The target was a cupin type-2 domain-containing protein from Bradyrhizobium.

Target sequence: MKPGQPVKDASHLYEVERRAQHAARPGFRIMELQLSPTQKVPWHTHSNISDTFYVLEGEMRLFLQEPKEDLHLKPGDVYAVRPTRPHLVTNAGAKSLTFLILQGVGEYDYVPLASH

Starting minibinder sequence: GEIKRMSREKALKAIEILVDLLDYDEEVAEDPEEAEKAIEMISFLMENPEKIDNPPEEYQEYVERVRR

Computed backbone of the complex, before any changes:
Amino acid sequence: MKPGQPVKDASHLYEVERRAQHAARPGFRIMELQLSPTQKVPWHTHSNISDTFYVLEGEMRLFLQEPKEDLHLKPGDVYAVRPTRPHLVTNAGAKSLTFLILQGVGEYDYVPLASH
Amino acid sequence: GEIKRMSREKALKAIEILVDLLDYDEEVAEDPEEAEKAIEMISFLMENPEKIDNPPEEYQEYVERVRR
């Protein structure tokens, strides 16, 4: 996949049903996202921070590269994505997916990825 | 990595403990190195919930707060 221009705020790059920020300080934040069955967080990486996902409601299908993985996360599941690792967050079910993301430690960015 | 499981109660407790440290403990909140350490310890617990019964020594006091 080919990287696009890094951005510091990705909220305008994809649609979600609901977004909330539970904590924020330099180098760390906790986000909550809610995705409909057809919404996704597109293929991307983060240059400096890890994403730790925690599923609250619904079911997540998480696609990764380096190495390639295709994961199904249910409420109560935790998964951490290391910096630079490409990932795609999708809703695996027919109802809304709600999850937390603990993001850090380091300077946040969002690096969109496109297929060749 | 691996998919791990953490009860909702423990996960929310861990986050609450982190926020309390950042709000109430001036040494943590006002010292970037201590704040980073607290964040790393809670993140470690979230990523390694199976180690809650035998955590690395440097994380024991935070893990014990969540276990309680």
């Amino acid at each position: 996949m080919k990287p696009g221009q890094p951005v510091k705020d990705a909220s305008h790059l994809y649609e979600v049903e609901r977004r909330a920020q539970h904590a924020a300080r330099p180098g760390f934040r906790i986000m909550e996202l809610q995705l409909s069955p057809t919404q996704k967080v597109p293929w991307h990486t983060h240059s400096n921070i890890s994403d730790t996902f925690y599923v609250l409601e619904g079911e997540m299908r998480l696609f990764l590269q380096e190495p390639k993985e295709d994961l199904h996360l249910k409420p109560g599941d935790v998964y951490a994505v290391r910096p630079t690792r490409p990932h795609l967050v999708t809703n695996a079910g027919a109802k809304s997916l709600t999850f937390l993301i603990l993001q850090g430690v380091g300077e946040y960015d969002y690096v969109p990825l496109a297929s060749h | 990595g691996e998919i791990k499981r953490m009860s909702r109660e423990k996960a929310l407790k861990a986050i609450e403990i982190l926020v309390d440290l950042l709000d109430y403990d001036e040494e943590v909140a006002e010292d970037p190195e201590e704040a980073e350490k607290a964040i790393e310890m809670i993140s470690f617990l979230m990523e390694n919930p199976e180690k809650i019964d035998n955590p690395p020594e440097e994380y024991q006091e935070y893990v014990e707060r969540v276990r309680r």

All structures and binding outcomes here were computed, not measured.

In the first step, M6F made for a far worse predicted binder. In the parent, the best design so far, Met6 lay in the N-terminal loop and made backbone hydrogen bonds to target Tyr54 and Gly76. The variant could not be placed reliably on the target. A rigid ring may have fitted poorly where flexible methionine let the backbones meet.

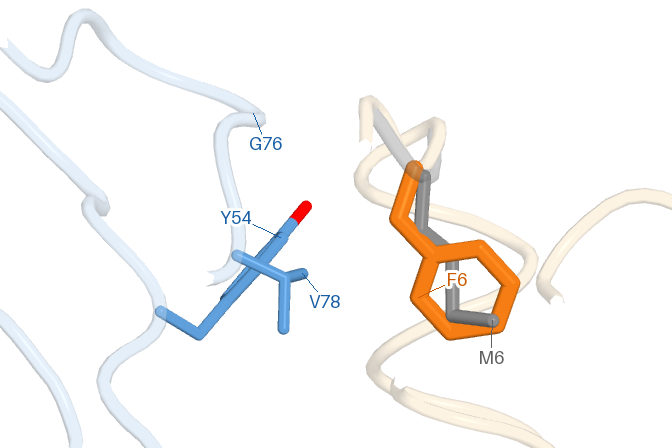
M6F near target Tyr54, Gly76 and Val78, with the old side chain gray, the new one orange and target residues blue. The close-ups each come from a single predicted structure, whose polar contacts are dashed; the description keeps to bonds found in a majority of the models.

E2Q, R5N and M46K together gave far poorer predicted binding. In the parent, Glu2 only grazed the target, Arg5 formed a salt bridge with target Asp77, and Met46 in helix 2 rested against target Tyr54. No dependable pose emerged, and the blame could not be divided among the mutations.

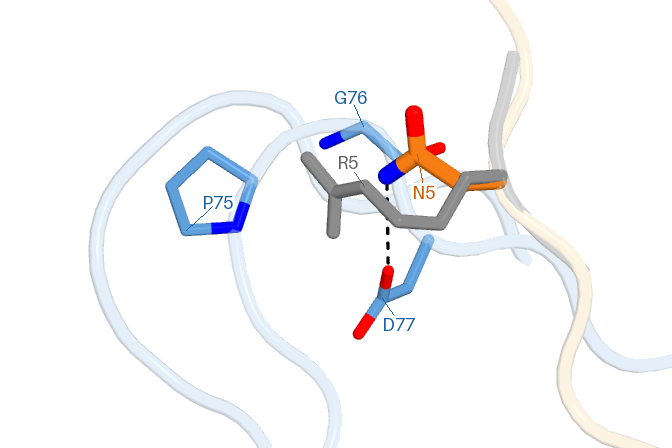
R5N with target Pro75, Gly76 and Asp77.

With K4W, R5N and R8L, binding was likely to be much poorer. The parent's Lys4 paired backbones with target Val78, while its Arg5 and Arg8 formed salt bridges with target Asp77 and Glu57. The variant's placement was uncertain. Removing three positive charges near those acidic residues was one possible cause.

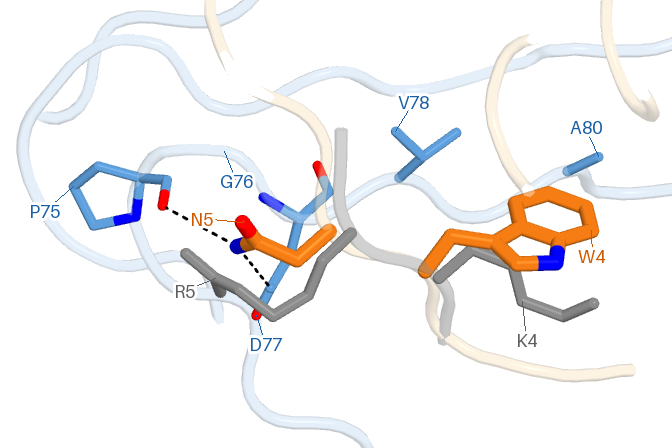
R5N and K4W with target Pro75, Gly76, Asp77, Val78 and Ala80.

The E50W variant was a better predicted binder than the parent. Glu50, in the binder loop after helix 2, had no lasting contact, whereas tryptophan lay against target Val78, plausibly covering exposed hydrophobic surface. Binder Met6, Ile15 and Val19 also gained contacts with target Val78, Leu102 and Phe28, respectively, although a few others lapsed. E50W was carried forward.

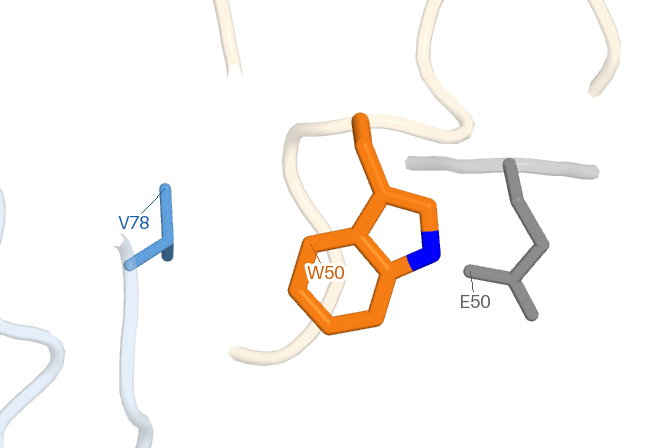
E50W beside target Val78, with the old binder laid onto the new pose.

When introduced into this parent, E2K had little effect on predicted binding. Either side chain merely brushed target Val78 and Tyr79, which probably explained why reversing the charge mattered so little. Like every neutral mutation, it was not kept.

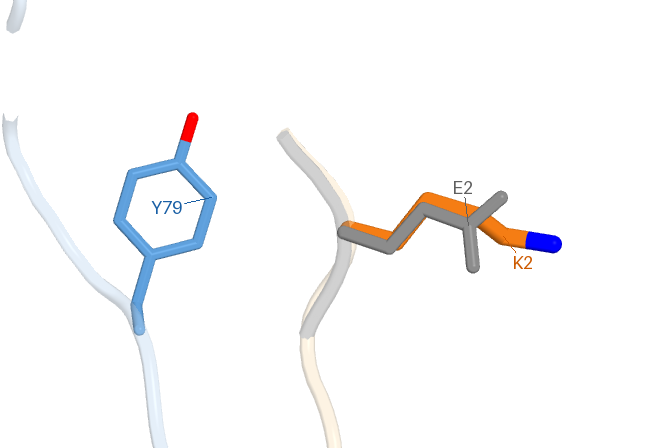
E2K beside target Tyr79.

As far as predicted binding went, E26D was neutral. Glu26 in binder helix 1 skimmed target Pro26, and the shorter aspartate gave up that marginal contact at no evident cost.

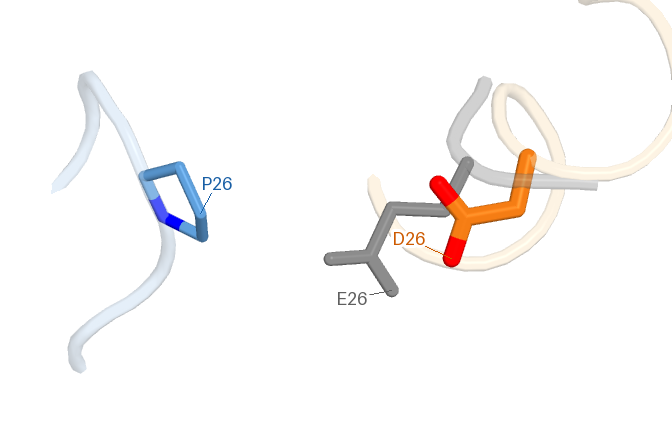
E26D beside target Pro26.

In the next step, V19K made for an essentially unchanged predicted binder. Val19 in binder helix 1 had touched target Phe28, while lysine reached target Ala23 instead. Contacts elsewhere were both gained and lost, and may have balanced out.

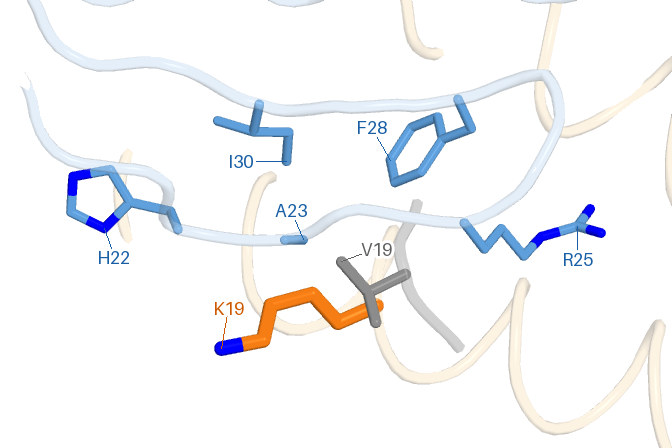
V19K with target His22, Ala23, Arg25, Phe28 and Ile30.

The verdict on D23R, I42M and E47S was far poorer predicted binding. Binder Asp23 had formed a salt bridge with target Arg25, and arginine removed it while introducing a like charge. In helix 2, Met42 met target Val105 more loosely than isoleucine had, and Ser47 kept a hydrogen bond to target Ser50 but lost the packing. The charge reversal was a reasonable suspect, though it was not tested alone.

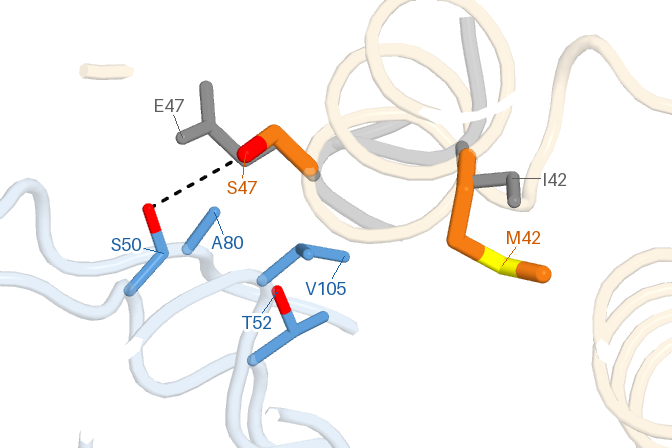
E47S and I42M with target Ser50, Thr52, Ala80 and Val105.

With R8F, V19Y and E47L, binding was expected to be much poorer. Binder Phe8 lay against target Leu56, whose backbone arginine had hydrogen bonded, and binder position 19 moved from target Phe28 to Ala23. Leucine at 47 could not keep glutamate's hydrogen bond to target Ser50. Together, the changes suggested that hydrophobic bulk was a poor substitute for these polar contacts.

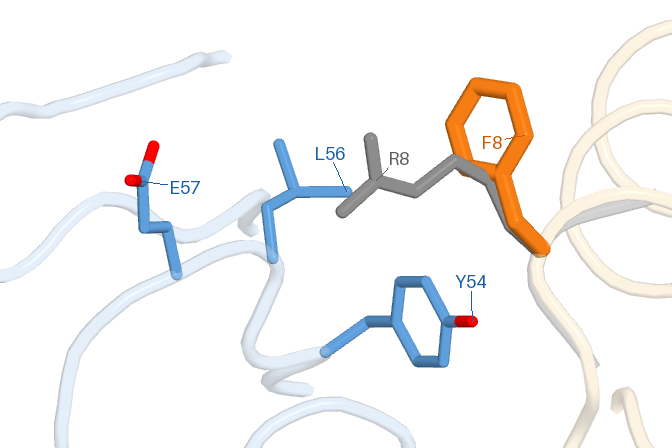
R8F with target Tyr54, Leu56 and Glu57.

The variant with D20G, D25L and E26D was a better predicted binder than the parent. Positions 20 and 25 in binder helix 1 had no stable target contact before or after, and position 26 shifted its glancing contact from target Pro26 to Arg25. Binder Met6 gained packing against target Tyr54, while binder Ile15 and Val19 lost contacts. These changes did not clearly explain the gain. All three mutations were carried forward.

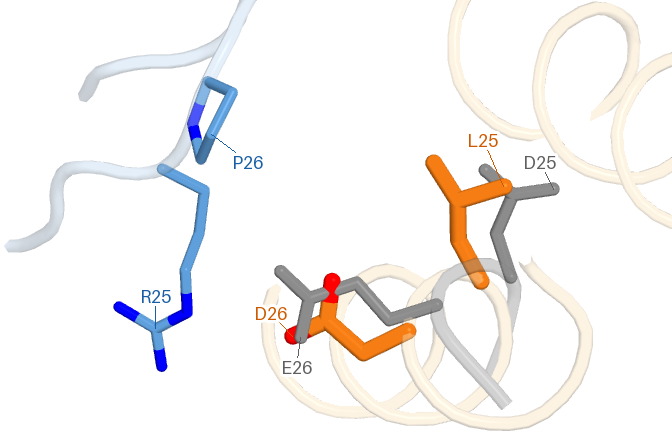
E26D and D25L with target Arg25 and Pro26.

Introduced into the new parent, K13E left predicted binding about the same. Neither residue at this helix 1 position engaged the target. Binder Met6 lost its packing against target Tyr54 without apparent penalty.

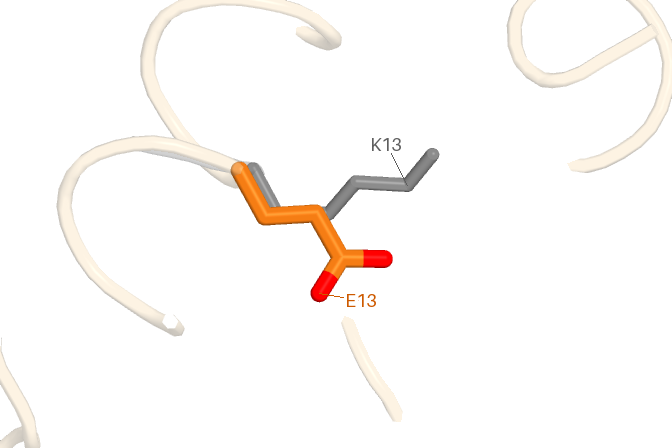
K13E, with no target residue close enough to be drawn.

For predicted binding, the reversion D26E was neutral. The side chain's light touch returned from target Arg25 to Pro26. This suggested that the earlier gain owed more to D20G, D25L or both than to the aspartate.

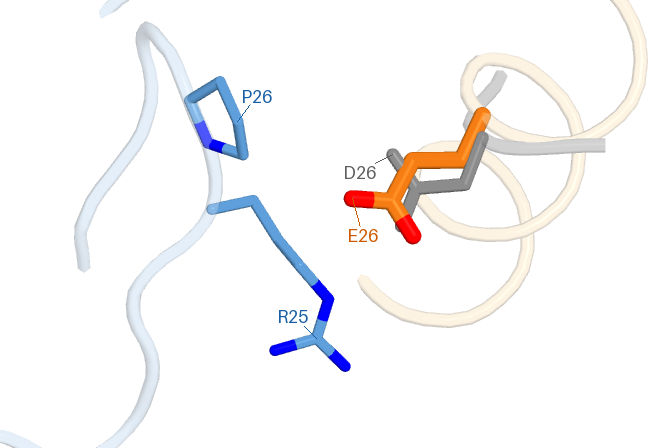
D26E with target Arg25 and Pro26.

M46P made for a far worse predicted binder. By now, binder Met46 lay against target Phe28, Leu102, Gln103 and Gly104. Proline kept only the Phe28 contact and the backbone hydrogen bond to target Thr52, and binder Ile39 lost hold of target Val105. Proline probably lacked the reach to fill this site and may also have strained helix 2.

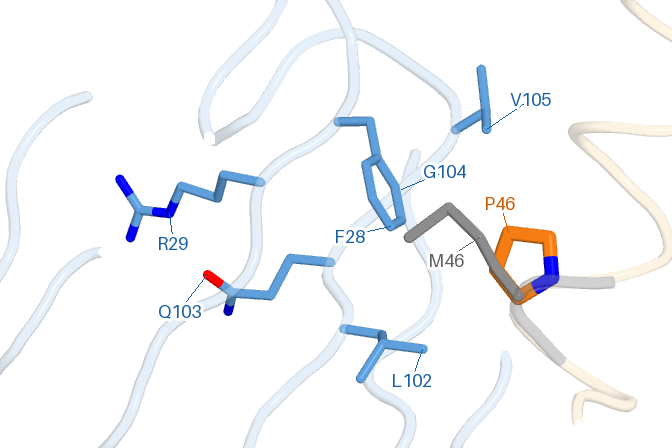
M46P with target Phe28, Arg29 and Leu102 through Val105.

The result of A11E was poorer predicted binding. Ala11 in binder helix 1 sat against target Tyr54. Glutamate kept that contact and added target Leu100, but a carboxylate is costly to strip of water, and these largely nonpolar neighbours presumably offered little in return.

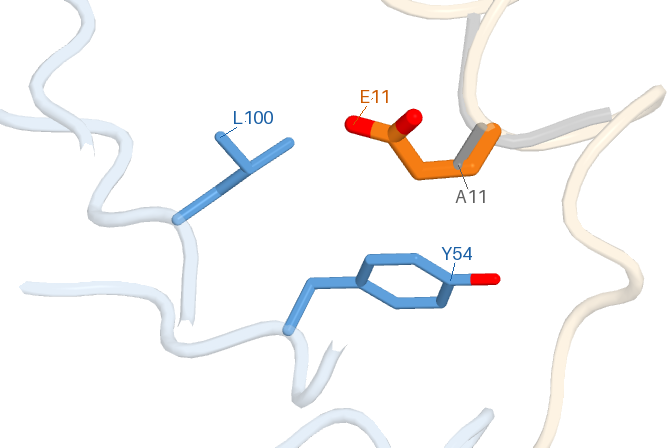
A11E with target Tyr54 and Leu100.

With R5T, binding was predicted to be comparable. Binder Arg5 had a salt bridge to target Asp77 and a hydrogen bond to the backbone of target Pro75. Threonine lost both, but stayed against target Gly76 and hydrogen bonded to Asp77. A positive charge therefore seemed dispensable here.

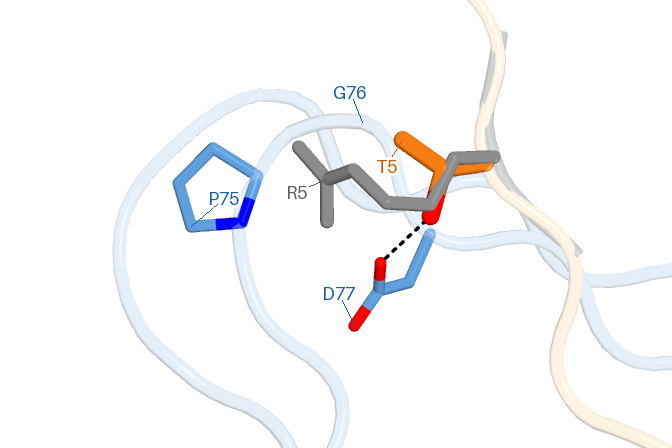
R5T with target Pro75, Gly76 and Asp77.

Tried again on the current parent, V19K gave a better predicted binder. Binder Val19 now only grazed target Ala23 and Arg25, whereas lysine lay along target His22 and Ala23. Binder Ile15, Ile42 and Met46 gained contacts with target Leu100, Phe28 and Ile30, respectively, while some contacts with target Gln103 through Val105 disappeared. Unlike before, valine had no Phe28 contact to surrender, which may explain why the same mutation fared differently. V19K was carried forward.

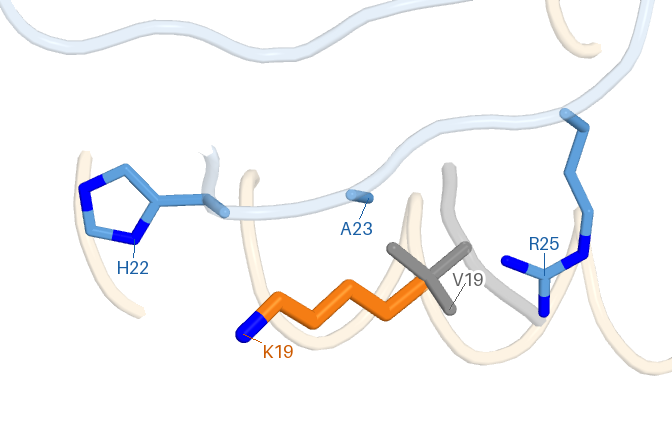
V19K with target His22, Ala23 and Arg25.

When introduced into that parent, M46I impaired predicted binding. Isoleucine retained target Phe28 and Leu102 but exchanged Ile30 for Gly104. Despite some gains elsewhere, binder Ile15 and Lys19 also lost their new contacts. The shorter, branched side chain may have seated the helices less favorably.

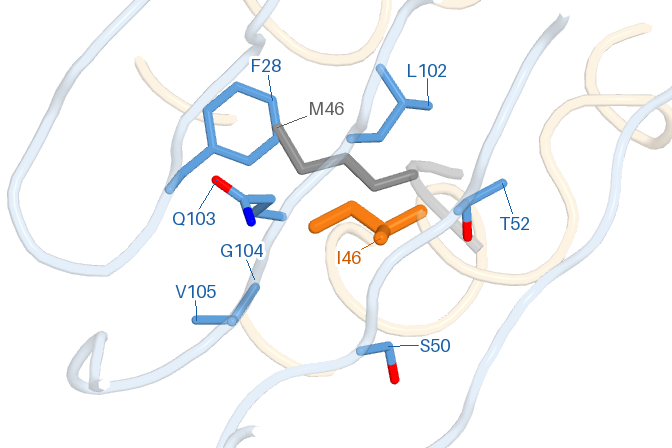
M46I with target Phe28, Ser50, Thr52 and Leu102 through Val105.

In terms of predicted binding, E2I was neutral. Isoleucine, like glutamate, hardly reached target Val78 and Tyr79. A new hydrogen bond from binder Lys19 to the backbone of target His22 brought no clear benefit.

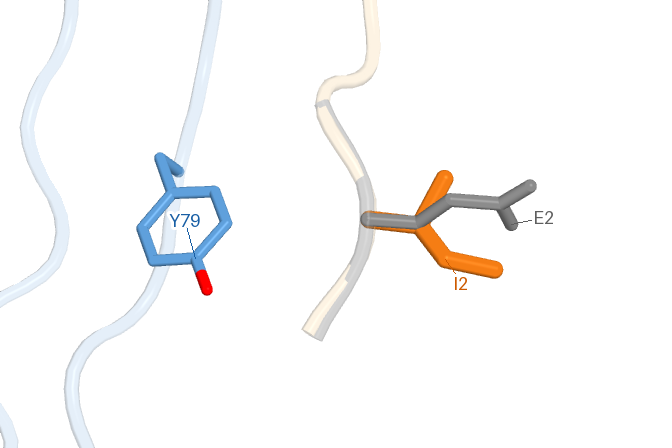
E2I beside target Tyr79.

M46R made for a much worse predicted binder. Arginine lost methionine's contact with target Ile30, although it added hydrogen bonds to target Thr52 and the Gly104 backbone. Nearby, binder Ser43 and Glu47 let go of target Val105 and Ser50. Placing a charge against hydrophobic target Phe28 and Leu102 probably cost more than the new bonds repaid.

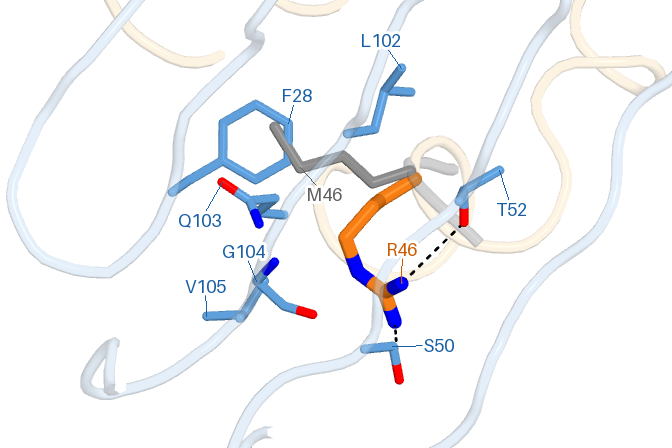
M46R with target Phe28, Ser50, Thr52 and Leu102 through Val105.

The best design overall carried V19K, D20G, D25L, E26D and E50W. It was predicted to bind far better than the starting design, with a confidently modelled interface.

Final sequence: GEIKRMSREKALKAIEILKGLLDYLDEVAEDPEEAEKAIEMISFLMENPWKIDNPPEEYQEYVERVRR

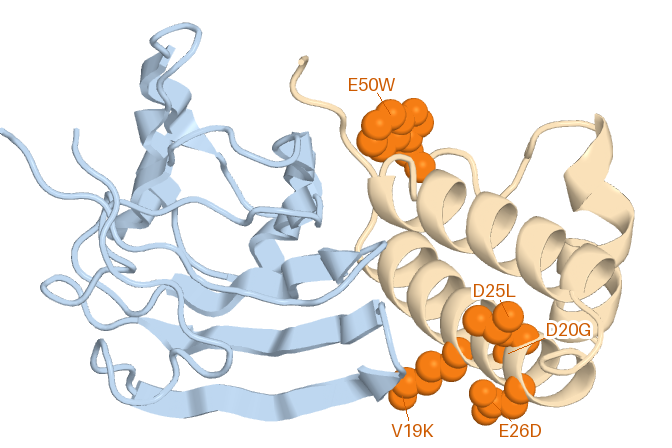
The final complex, with the target pale blue, the binder pale orange and side chains that differ from the start as orange spheres.

The predictions favored a binder whose N-terminal loop paired backbones with the target, joining binder Lys4 and Met6 to target Val78 and Gly76. Around it, they favored nonpolar binder side chains: flexible Met6 and small Ala11 on target Tyr54, a large aromatic Trp50 on target Val78, and long, unbranched Met46 among target Phe28, Ile30 and Leu102. Binder Ile15, Leu22, Ile39, Ile42 and Pro49 extended this hydrophobic face, though none was varied alone.

Among the polar contacts, binder position 5 accepted arginine or threonine facing target Asp77, and Lys19 helped beside target His22 and Ala23, but only after the other helix 1 changes. The favored design also paired its Arg8 with target Leu56 and Glu57, its Asp23 and Asp26 with target Arg25, and its Glu47 with target Ser50, although the case for keeping positions 8, 23 and 47 rested on combined mutations. Binder positions 2 and 13 tolerated the changes tried. The predictions argued against phenylalanine at 6, glutamate at 11, and proline, isoleucine or arginine at 46, even where the replacement made new contacts.